The target is the bacterial large ribosomal subunit protein bL17.

Target sequence: MRHSRRVPLLGRPADQRKAMLRSLTTQLLQHGQITTTKARARAVRSEAERMITLAKEGTLPARRQALGYLYDKKLVHALFADVPTRYATRNSGYTRIRRTLPRRGDNSEMAVIELVD

Starting minibinder sequence: DNRRRRLIGVLDEFIKTLEEALPTIESELYRRLVRRFIELVRELRREGRDPKKGENVAKVAKKQLRNYVGDPEEFARRIDEIIEKLKRLQQ

Predicted starting complex, target first:
């Protein structure tokens, strides 16, 4: 019986995109800014601001959600310690996106996304 | 003007509430957080002009500190009164 031996499982495109988004979001929160494509910066903005909102809530369920999304446990704890006062005066607009030069070689629209002070 | 004076008075109530909560907190982590909130509200008091910022800070402080103060329900009640006063100043 036997169908042929399966090819080893390759990463699925949707899983790769989700992992890339989590990685970029982690890097933004770690370093305060990243450079990426315009489309990726917009997606990262949504996720980074969700993480900041979770840190402003400060509950255990909110911390668990952030731990489940971000790849750096120490970052999550630092975020929950810092964000409540850092962003307490505002209720939105925690990130800024600005255009930068196209990537050499393929002319991709590039942007810098950064945390607002 | 009269609105500025009322805002400063509400922010003074907020600072007093935080200062009274501070000695009731056992965790050094949360005592440091309360001190950071006190400094933030003092900065808003010096500016004396944006009750919306005060409301936003009070909401965050309530969520962050309520379960770590000696009397969570009384703390929450006092912060809710401060929030309502700050909302009225935005009318």
């Amino acid at each position: 019986m036997r169908h042929s031996r399966r090819v080893p499982l390759l990463g699925r495109p949707a899983d790769q995109r989700k992992a890339m988004l989590r990685s970029l979001t982690t890097q933004l929160l770690q370093h305060g800014q990243i450079t990426t494509t315009k489309a990726r910066a917009r997606a990262v903005r949504s996720e980074a601001e969700r993480m900041i909102t979770l840190a402003k809530e400060g509950t255990l369920p909110a911390r668990r959600q952030a731990l489940g999304y971000l790849y750096d446990k120490k970052l999550v704890h630092a975020l929950f310690a810092d964000v409540p006062t850092r962003y307490a005066t505002r209720n939105s607009g925690y990130t800024r996106i600005r255009r930068t030069l196209p990537r050499r070689g393929d002319n991709s629209e590039m942007a810098v996304i950064e945390l607002v002070d | 003007d009269n609105r500025r004076r009322r805002l400063i008075g509400v922010l003074d109530e907020f600072i007093k509430t935080l200062e009274e909560a501070l000695p009731t907190i056992e965790s050094e982590l949360y005592r440091r957080l309360v001190r950071r909130f006190i400094e933030l509200v003092r900065e808003l008091r010096r500016e004396g002009r944006d009750p919306k910022k005060g409301e936003n800070v009070a909401k965050v402080a309530k969520k962050q500190l309520r379960n770590y103060v000696g009397d969570p329900e009384e703390f929450a009640r006092r912060i809710d009164e401060i929030i309502e006063k700050l909302k009225r100043l935005q009318q």

All the structures and binding effects described here are predicted by computation, and none has been measured.

With L40I, would the starting binder be expected to hold the target more firmly? No, less firmly. L40, in the binder's second helix, rests against target T89, and the variant has no reliable bound position. Isoleucine is just as hydrophobic as leucine but branches closer to the backbone, a shape that may fit poorly in this version of the binder. The starting design remains the current lead.

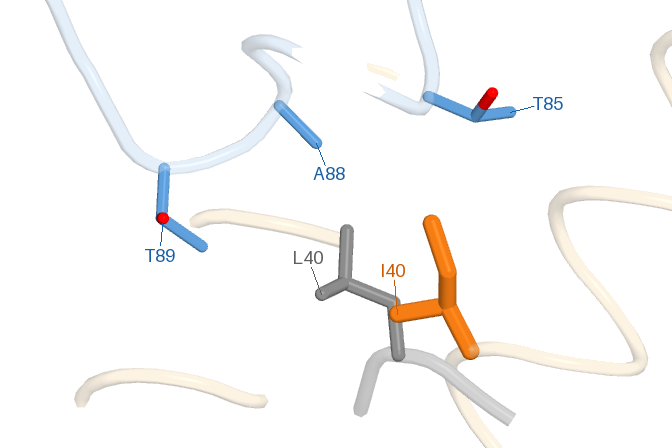
L40I is shown with the old side chain in gray, the new one in orange, and target T85, A88 and T89 in blue. Each close-up shows one of several predicted models, with close polar atoms joined by dashes; the discussion ignores those that don't recur across predictions.

Does V57T give better predicted affinity than the current lead has? No, poorer affinity. V57, in the binder's third helix, lies against A88 and T89 in a target loop. Threonine keeps roughly the same shape but trades a methyl for a hydroxyl, which may weaken the nonpolar contact here. The variant's placement is too uncertain to confirm that.

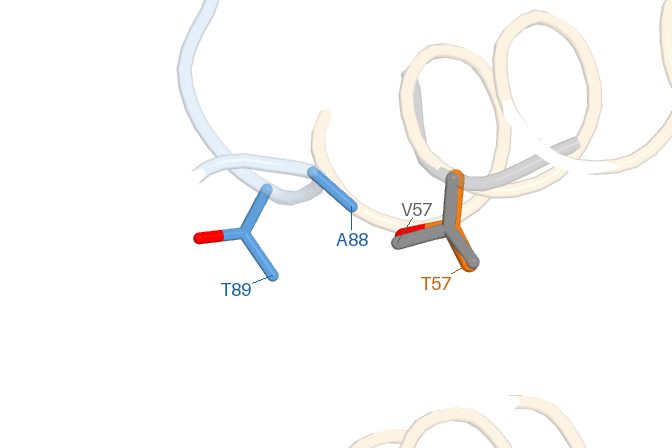
V57T is overlaid on the earlier design's pose, beside target A88 and T89.

Which way does predicted binding move with N56Y? Downward: it deteriorates. Binder N56, also in the third helix, sits against target T89 and hydrogen-bonds to its backbone. No dependable complex emerges with tyrosine, whose large ring probably cannot reproduce the short amide's bond.

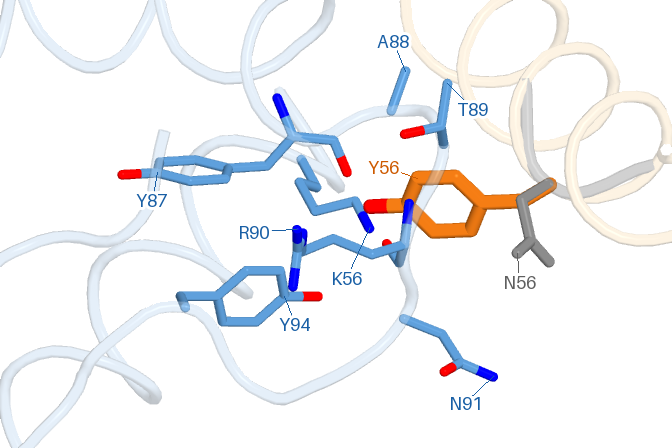
N56Y is overlaid on the earlier pose, with target residues including A88, T89, R90 and N91.

Would V60Y tighten the binder's modelled grip? No, it loosens it. From the third helix, binder V60 nestles against target P84 and A88, two small nonpolar side chains. Tyrosine may be too bulky for that spot, and the variant cannot be placed with confidence.

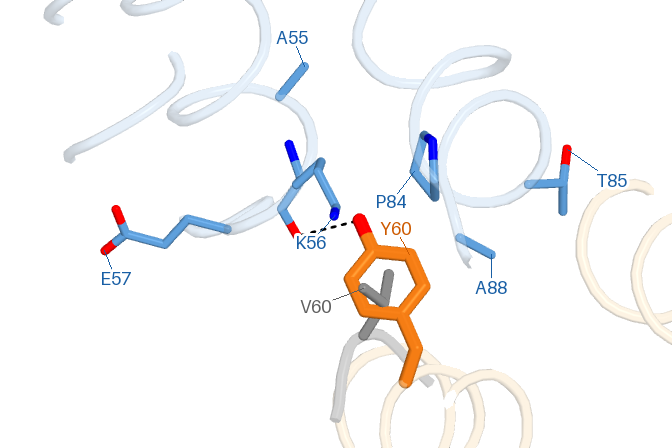
V60Y appears with target A55, K56, E57, P84, T85 and A88.

Is predicted affinity better with V60R than in the current lead? No, it is about equal. Valine's contacts with target P84 and A88 disappear, the arginine finds no lasting partner, and the binder adopts a different pose. The tie therefore says little about whether a long, charged side chain suits the original site. The replacement is not kept.

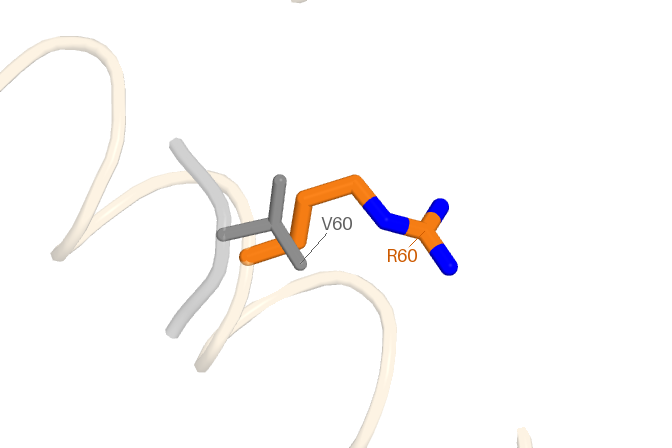
V60R is shown with the old binder laid onto the new pose and no target residue near enough to draw.

In which direction does L33M shift computed binding? Upward: it improves. L33, in the binder's second helix, only grazes target T85, whereas methionine settles against target P84. Its longer, flexible, unbranched side chain plausibly reaches a nonpolar proline ring that leucine cannot. The L33M variant becomes the current lead.

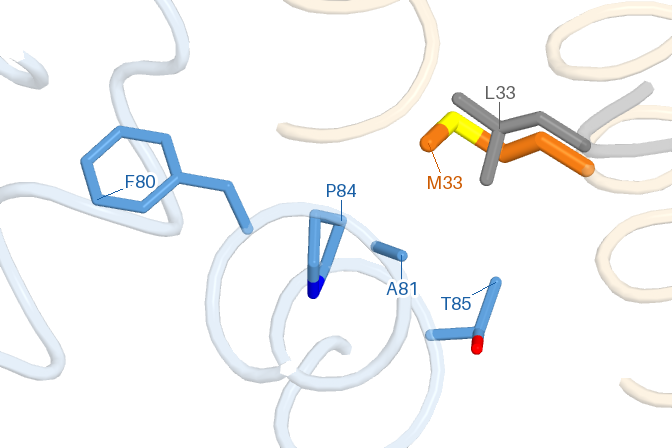
L33M appears with target F80, A81, P84 and T85.

Would the binder be expected to hold on more firmly with K53N? No, far less firmly. K53, in the binder's third helix, leans on target T89, and the variant has no trustworthy pose. Lysine offers a long hydrocarbon stem beneath its charge, a packing surface that the short, polar asparagine probably cannot replace.

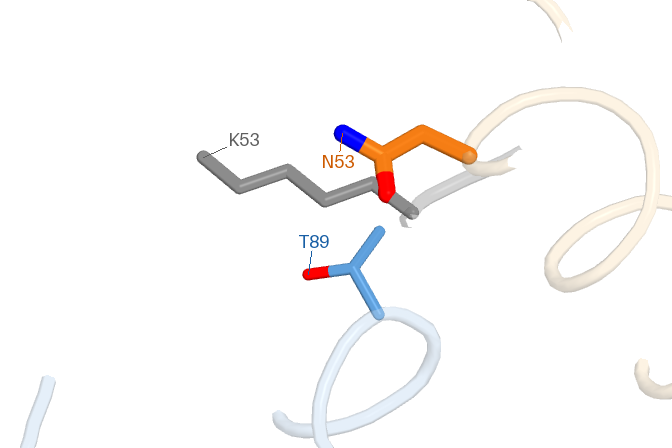
K53N is shown beside target T89.

Does K53I improve on the current lead's predicted affinity? No, it is far poorer. Lysine's contact with target T89 again gives way to an uncertain complex. Since a polar and a hydrophobic replacement both fare badly, the position may depend on lysine's reach, flexibility or charge, which these rounds cannot separate.

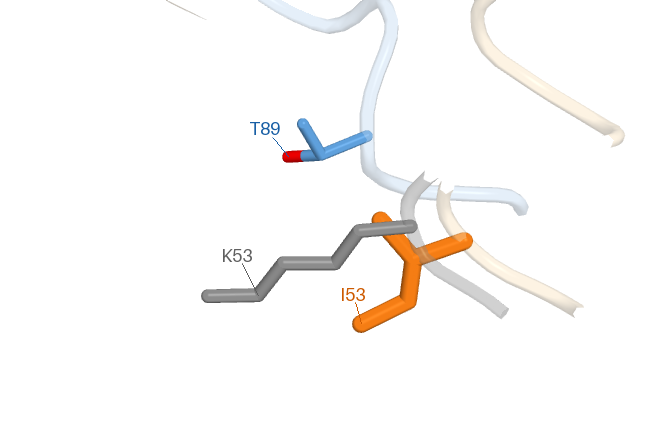
K53I is shown beside target T89.

Where does F37N take predicted binding? Sharply downward. In the current lead, F37 of the second helix presses against target P84 and T85. Asparagine lacks the broad aromatic surface that seems suited to covering a proline ring and a threonine methyl, and no convincing bound arrangement emerges.

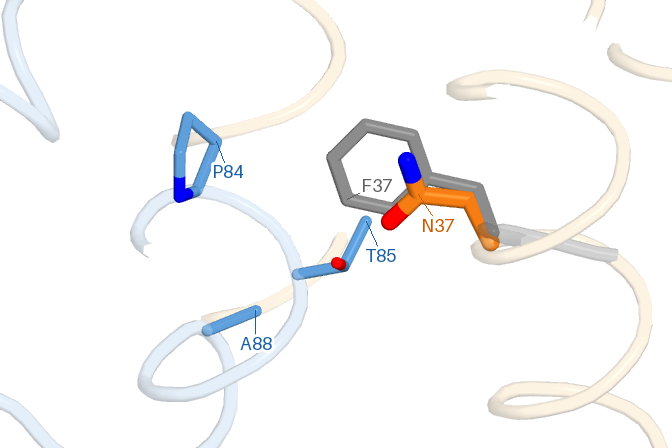
F37N is overlaid on the earlier pose, near target P84, T85 and A88.

With S27D, would the modelled hold on the target be firmer? Yes, firmer. Position 27 lies in a binder loop, and neither serine nor aspartate makes a consistent contact with the target, so contacts do not explain the gain. Aspartate might steady the loop or shift the binder's charge favorably, but that is conjecture. S27D joins L33M in the current lead.

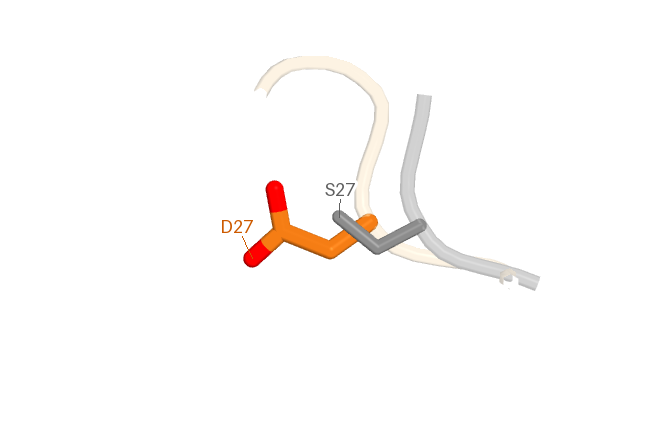
S27D is shown with no target residue close enough to draw.

Does R36N bring better computed affinity? No, far poorer affinity. From the second helix, binder R36 forms a salt bridge with target D82, hydrogen-bonds to target T85 and the backbone of A81, and lies against D82 and T85. Asparagine is neutral and much shorter, so it probably cannot sustain this network. The variant's position on the target is unresolved.

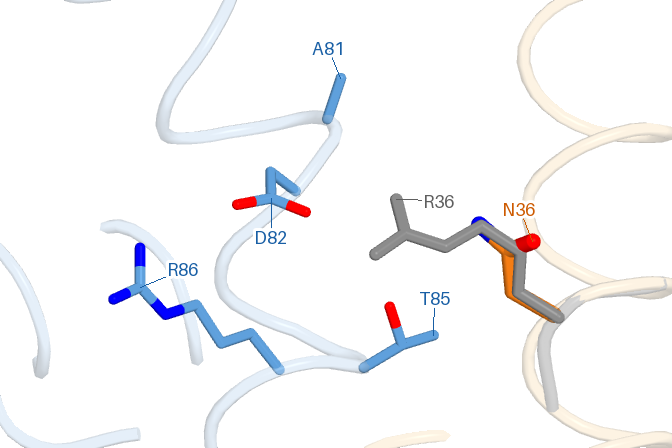
R36N is overlaid on the earlier pose, near target A81, D82, T85 and R86.

How does predicted binding change with V60T? It falls steeply. Binder V60 still touches target P84 and A88 in the current lead, while the threonine variant has no reliable pose. The two side chains are nearly the same size, so crowding is an unlikely cause. More plausibly, a hydroxyl is poorly accommodated against this nonpolar patch.

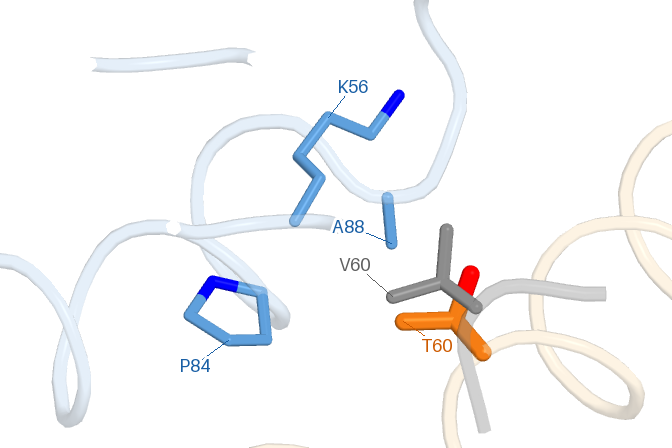
V60T appears with target K56, P84 and A88.

Now that the binder carries L33M and S27D, would N56Y strengthen its expected grip? No, it weakens it greatly. Binder N56 here hydrogen-bonds to target N91, as well as touching target T89 and bonding to its backbone. Tyrosine again leaves the complex uncertain, which supports the idea that this loop suits a compact polar partner.

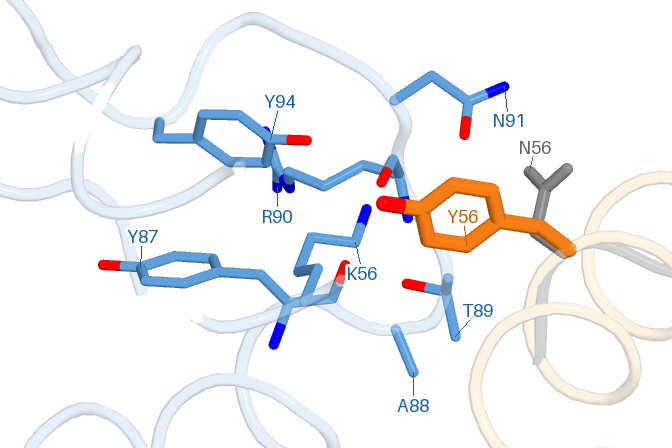
N56Y is laid onto the earlier pose, with target residues including Y87, T89, N91 and Y94.

Does K63H have better predicted affinity than the current lead? No, far poorer. K63, in the binder's third helix, only brushes target K56 and E57, and the histidine variant cannot be placed reliably. Such light contacts hardly explain so large a loss. One possibility is that lysine's positive charge attracts target E57 in a way that the shorter, mostly neutral histidine cannot.

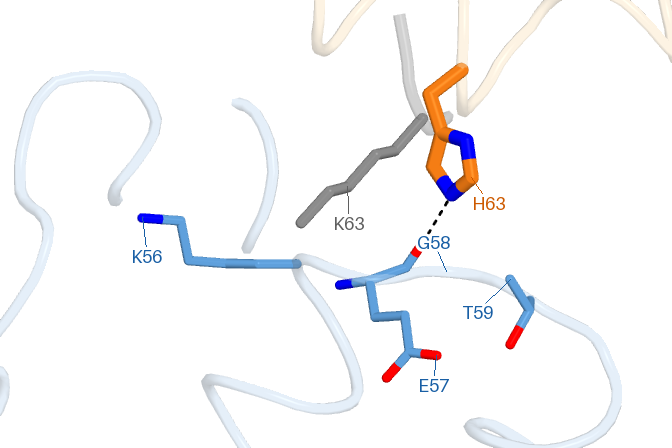
K63H appears with target K56, E57, G58 and T59.

Which way does computed binding go when L40I is made in the current lead? Upward: it improves. Leucine rests on target T89, while isoleucine lies against target T85. Elsewhere, binder V57 gains a backbone-to-backbone hydrogen bond with target A88, and binder V60 loses its contact with that alanine, suggesting a small, favorable resettling of the interface.

The same replacement hurts the starting design, so its effect depends on the rest of the sequence. Whether L33M, S27D or both make the difference is untested. L40I is carried forward with them.

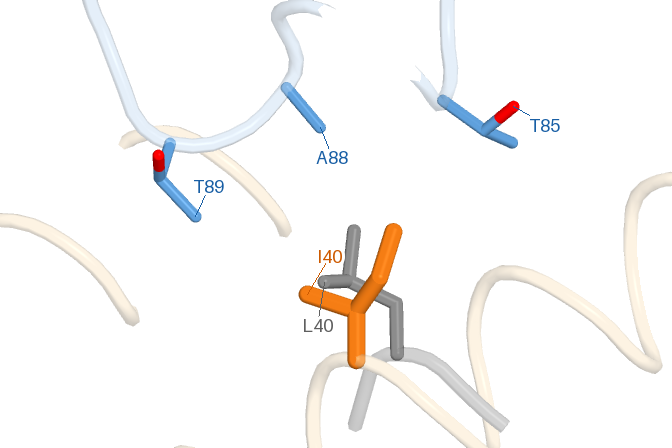
L40I appears with target T85, A88 and T89.

Would V57T give this updated lead a firmer predicted hold? No, about as firm as before. Threonine keeps both the backbone bond and the packing with target A88, but loses valine's contact with target T89, which binder L44 now touches. Binder F37 also leaves target P84, and binder N56 loses its bond to target N91.

A backbone bond needs no particular side chain, which may be why threonine is tolerated better here than in the starting design. The current lead keeps valine.

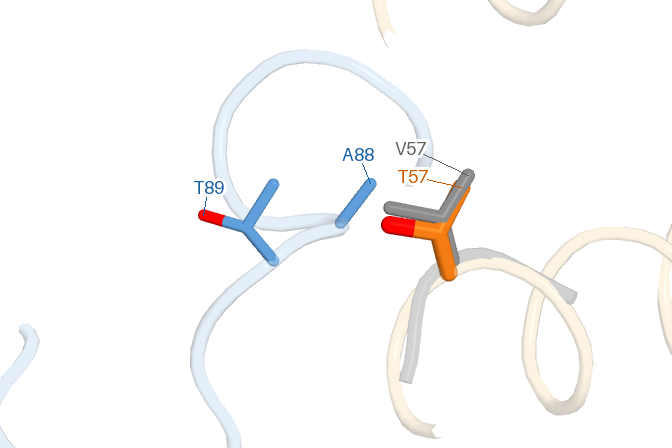
V57T is shown beside target A88 and T89.

Does M33G raise modelled affinity above that of the current lead? No, it is far poorer. Glycine removes the side chain that meets target P84, and no dependable pose remains. It also tends to destabilize helices, so lost packing and a looser second helix may both contribute.

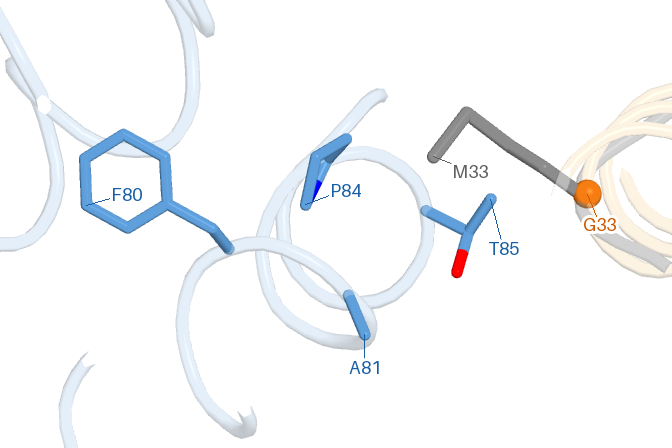
M33G is overlaid on the earlier pose, near target F80, A81, P84 and T85.

In which direction does R36H move predicted binding? Far downward. In the current lead, R36 makes a salt bridge with target D82 and lies along target T85, whereas the histidine variant's placement is uncertain. Like asparagine, histidine can form hydrogen bonds but lacks arginine's length and dependable positive charge, so those are probably the properties that matter.

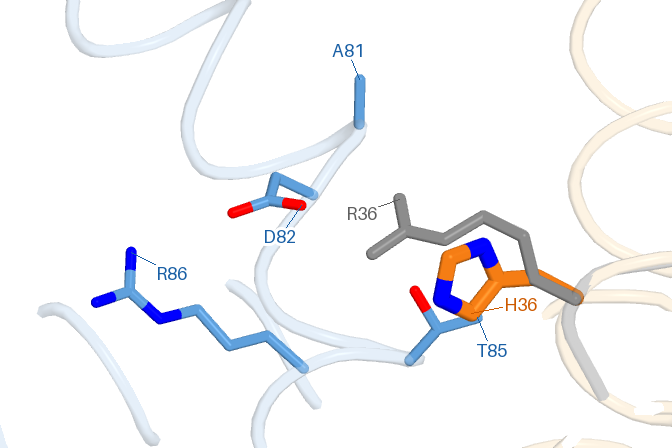
R36H is overlaid on the earlier pose, near target A81, D82, T85 and R86.

With V60N, would the binder be expected to hold the target more firmly? No, far less firmly. Binder V60 now rests on target P84 alone, and asparagine yields no convincing complex. As with threonine, a small polar side chain seems a poor partner for the proline ring, so valine stays.

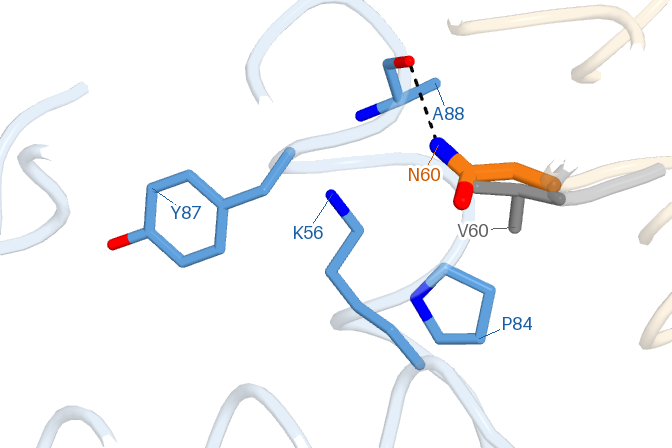
V60N appears with target K56, P84, Y87 and A88.

The best design overall carries S27D, L33M and L40I. It is predicted to bind far better than the starting design, and its interface is modelled with confidence.

Final minibinder sequence: DNRRRRLIGVLDEFIKTLEEALPTIEDELYRRMVRRFIEIVRELRREGRDPKKGENVAKVAKKQLRNYVGDPEEFARRIDEIIEKLKRLQQ

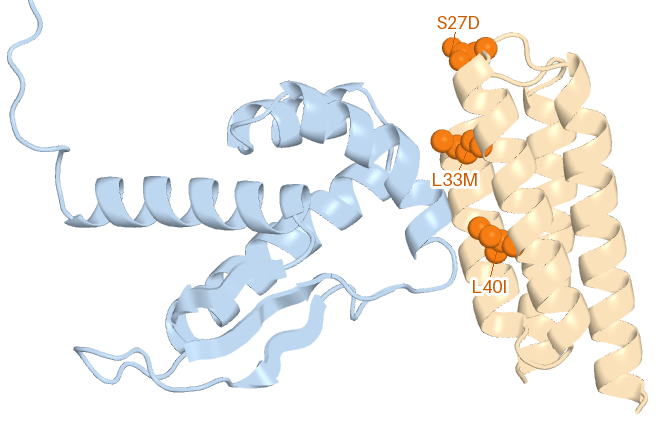
The whole final complex is shown with the target in pale blue, the binder in pale orange and the side chains that differ from the start as orange spheres.

The predictions favor a binder that covers target P84 and T85 with well-fitted nonpolar side chains. On the binder, that means a flexible methionine at 33, an aromatic phenylalanine at 37 and a compact valine at 60. Isoleucine is preferred at 40 once M33 and D27 are present, although D27 itself helps without any lasting target contact.

Along the target loop from A88 to N91, they favor a long lysine at binder position 53, a small hydrogen-bonding asparagine at 56, and valine at 57, whose backbone bonds to target A88. Threonine at 57 is at best an even trade. Long polar side chains complete the modelled interface: binder R36 and K63 form salt bridges with target D82 and E57, respectively. Binder Q64, which is never varied, bonds to the backbone of target A55 and K56 and touches target P84.

The predictions argue against shorter, uncharged residues at binder positions 36, 53 and 63, tyrosine at 56 or 60, small polar residues at 37 or 60, and glycine at 33. They also favor judging a conservative replacement again after other positions change, since the same side chain can hurt one version of a binder and help another.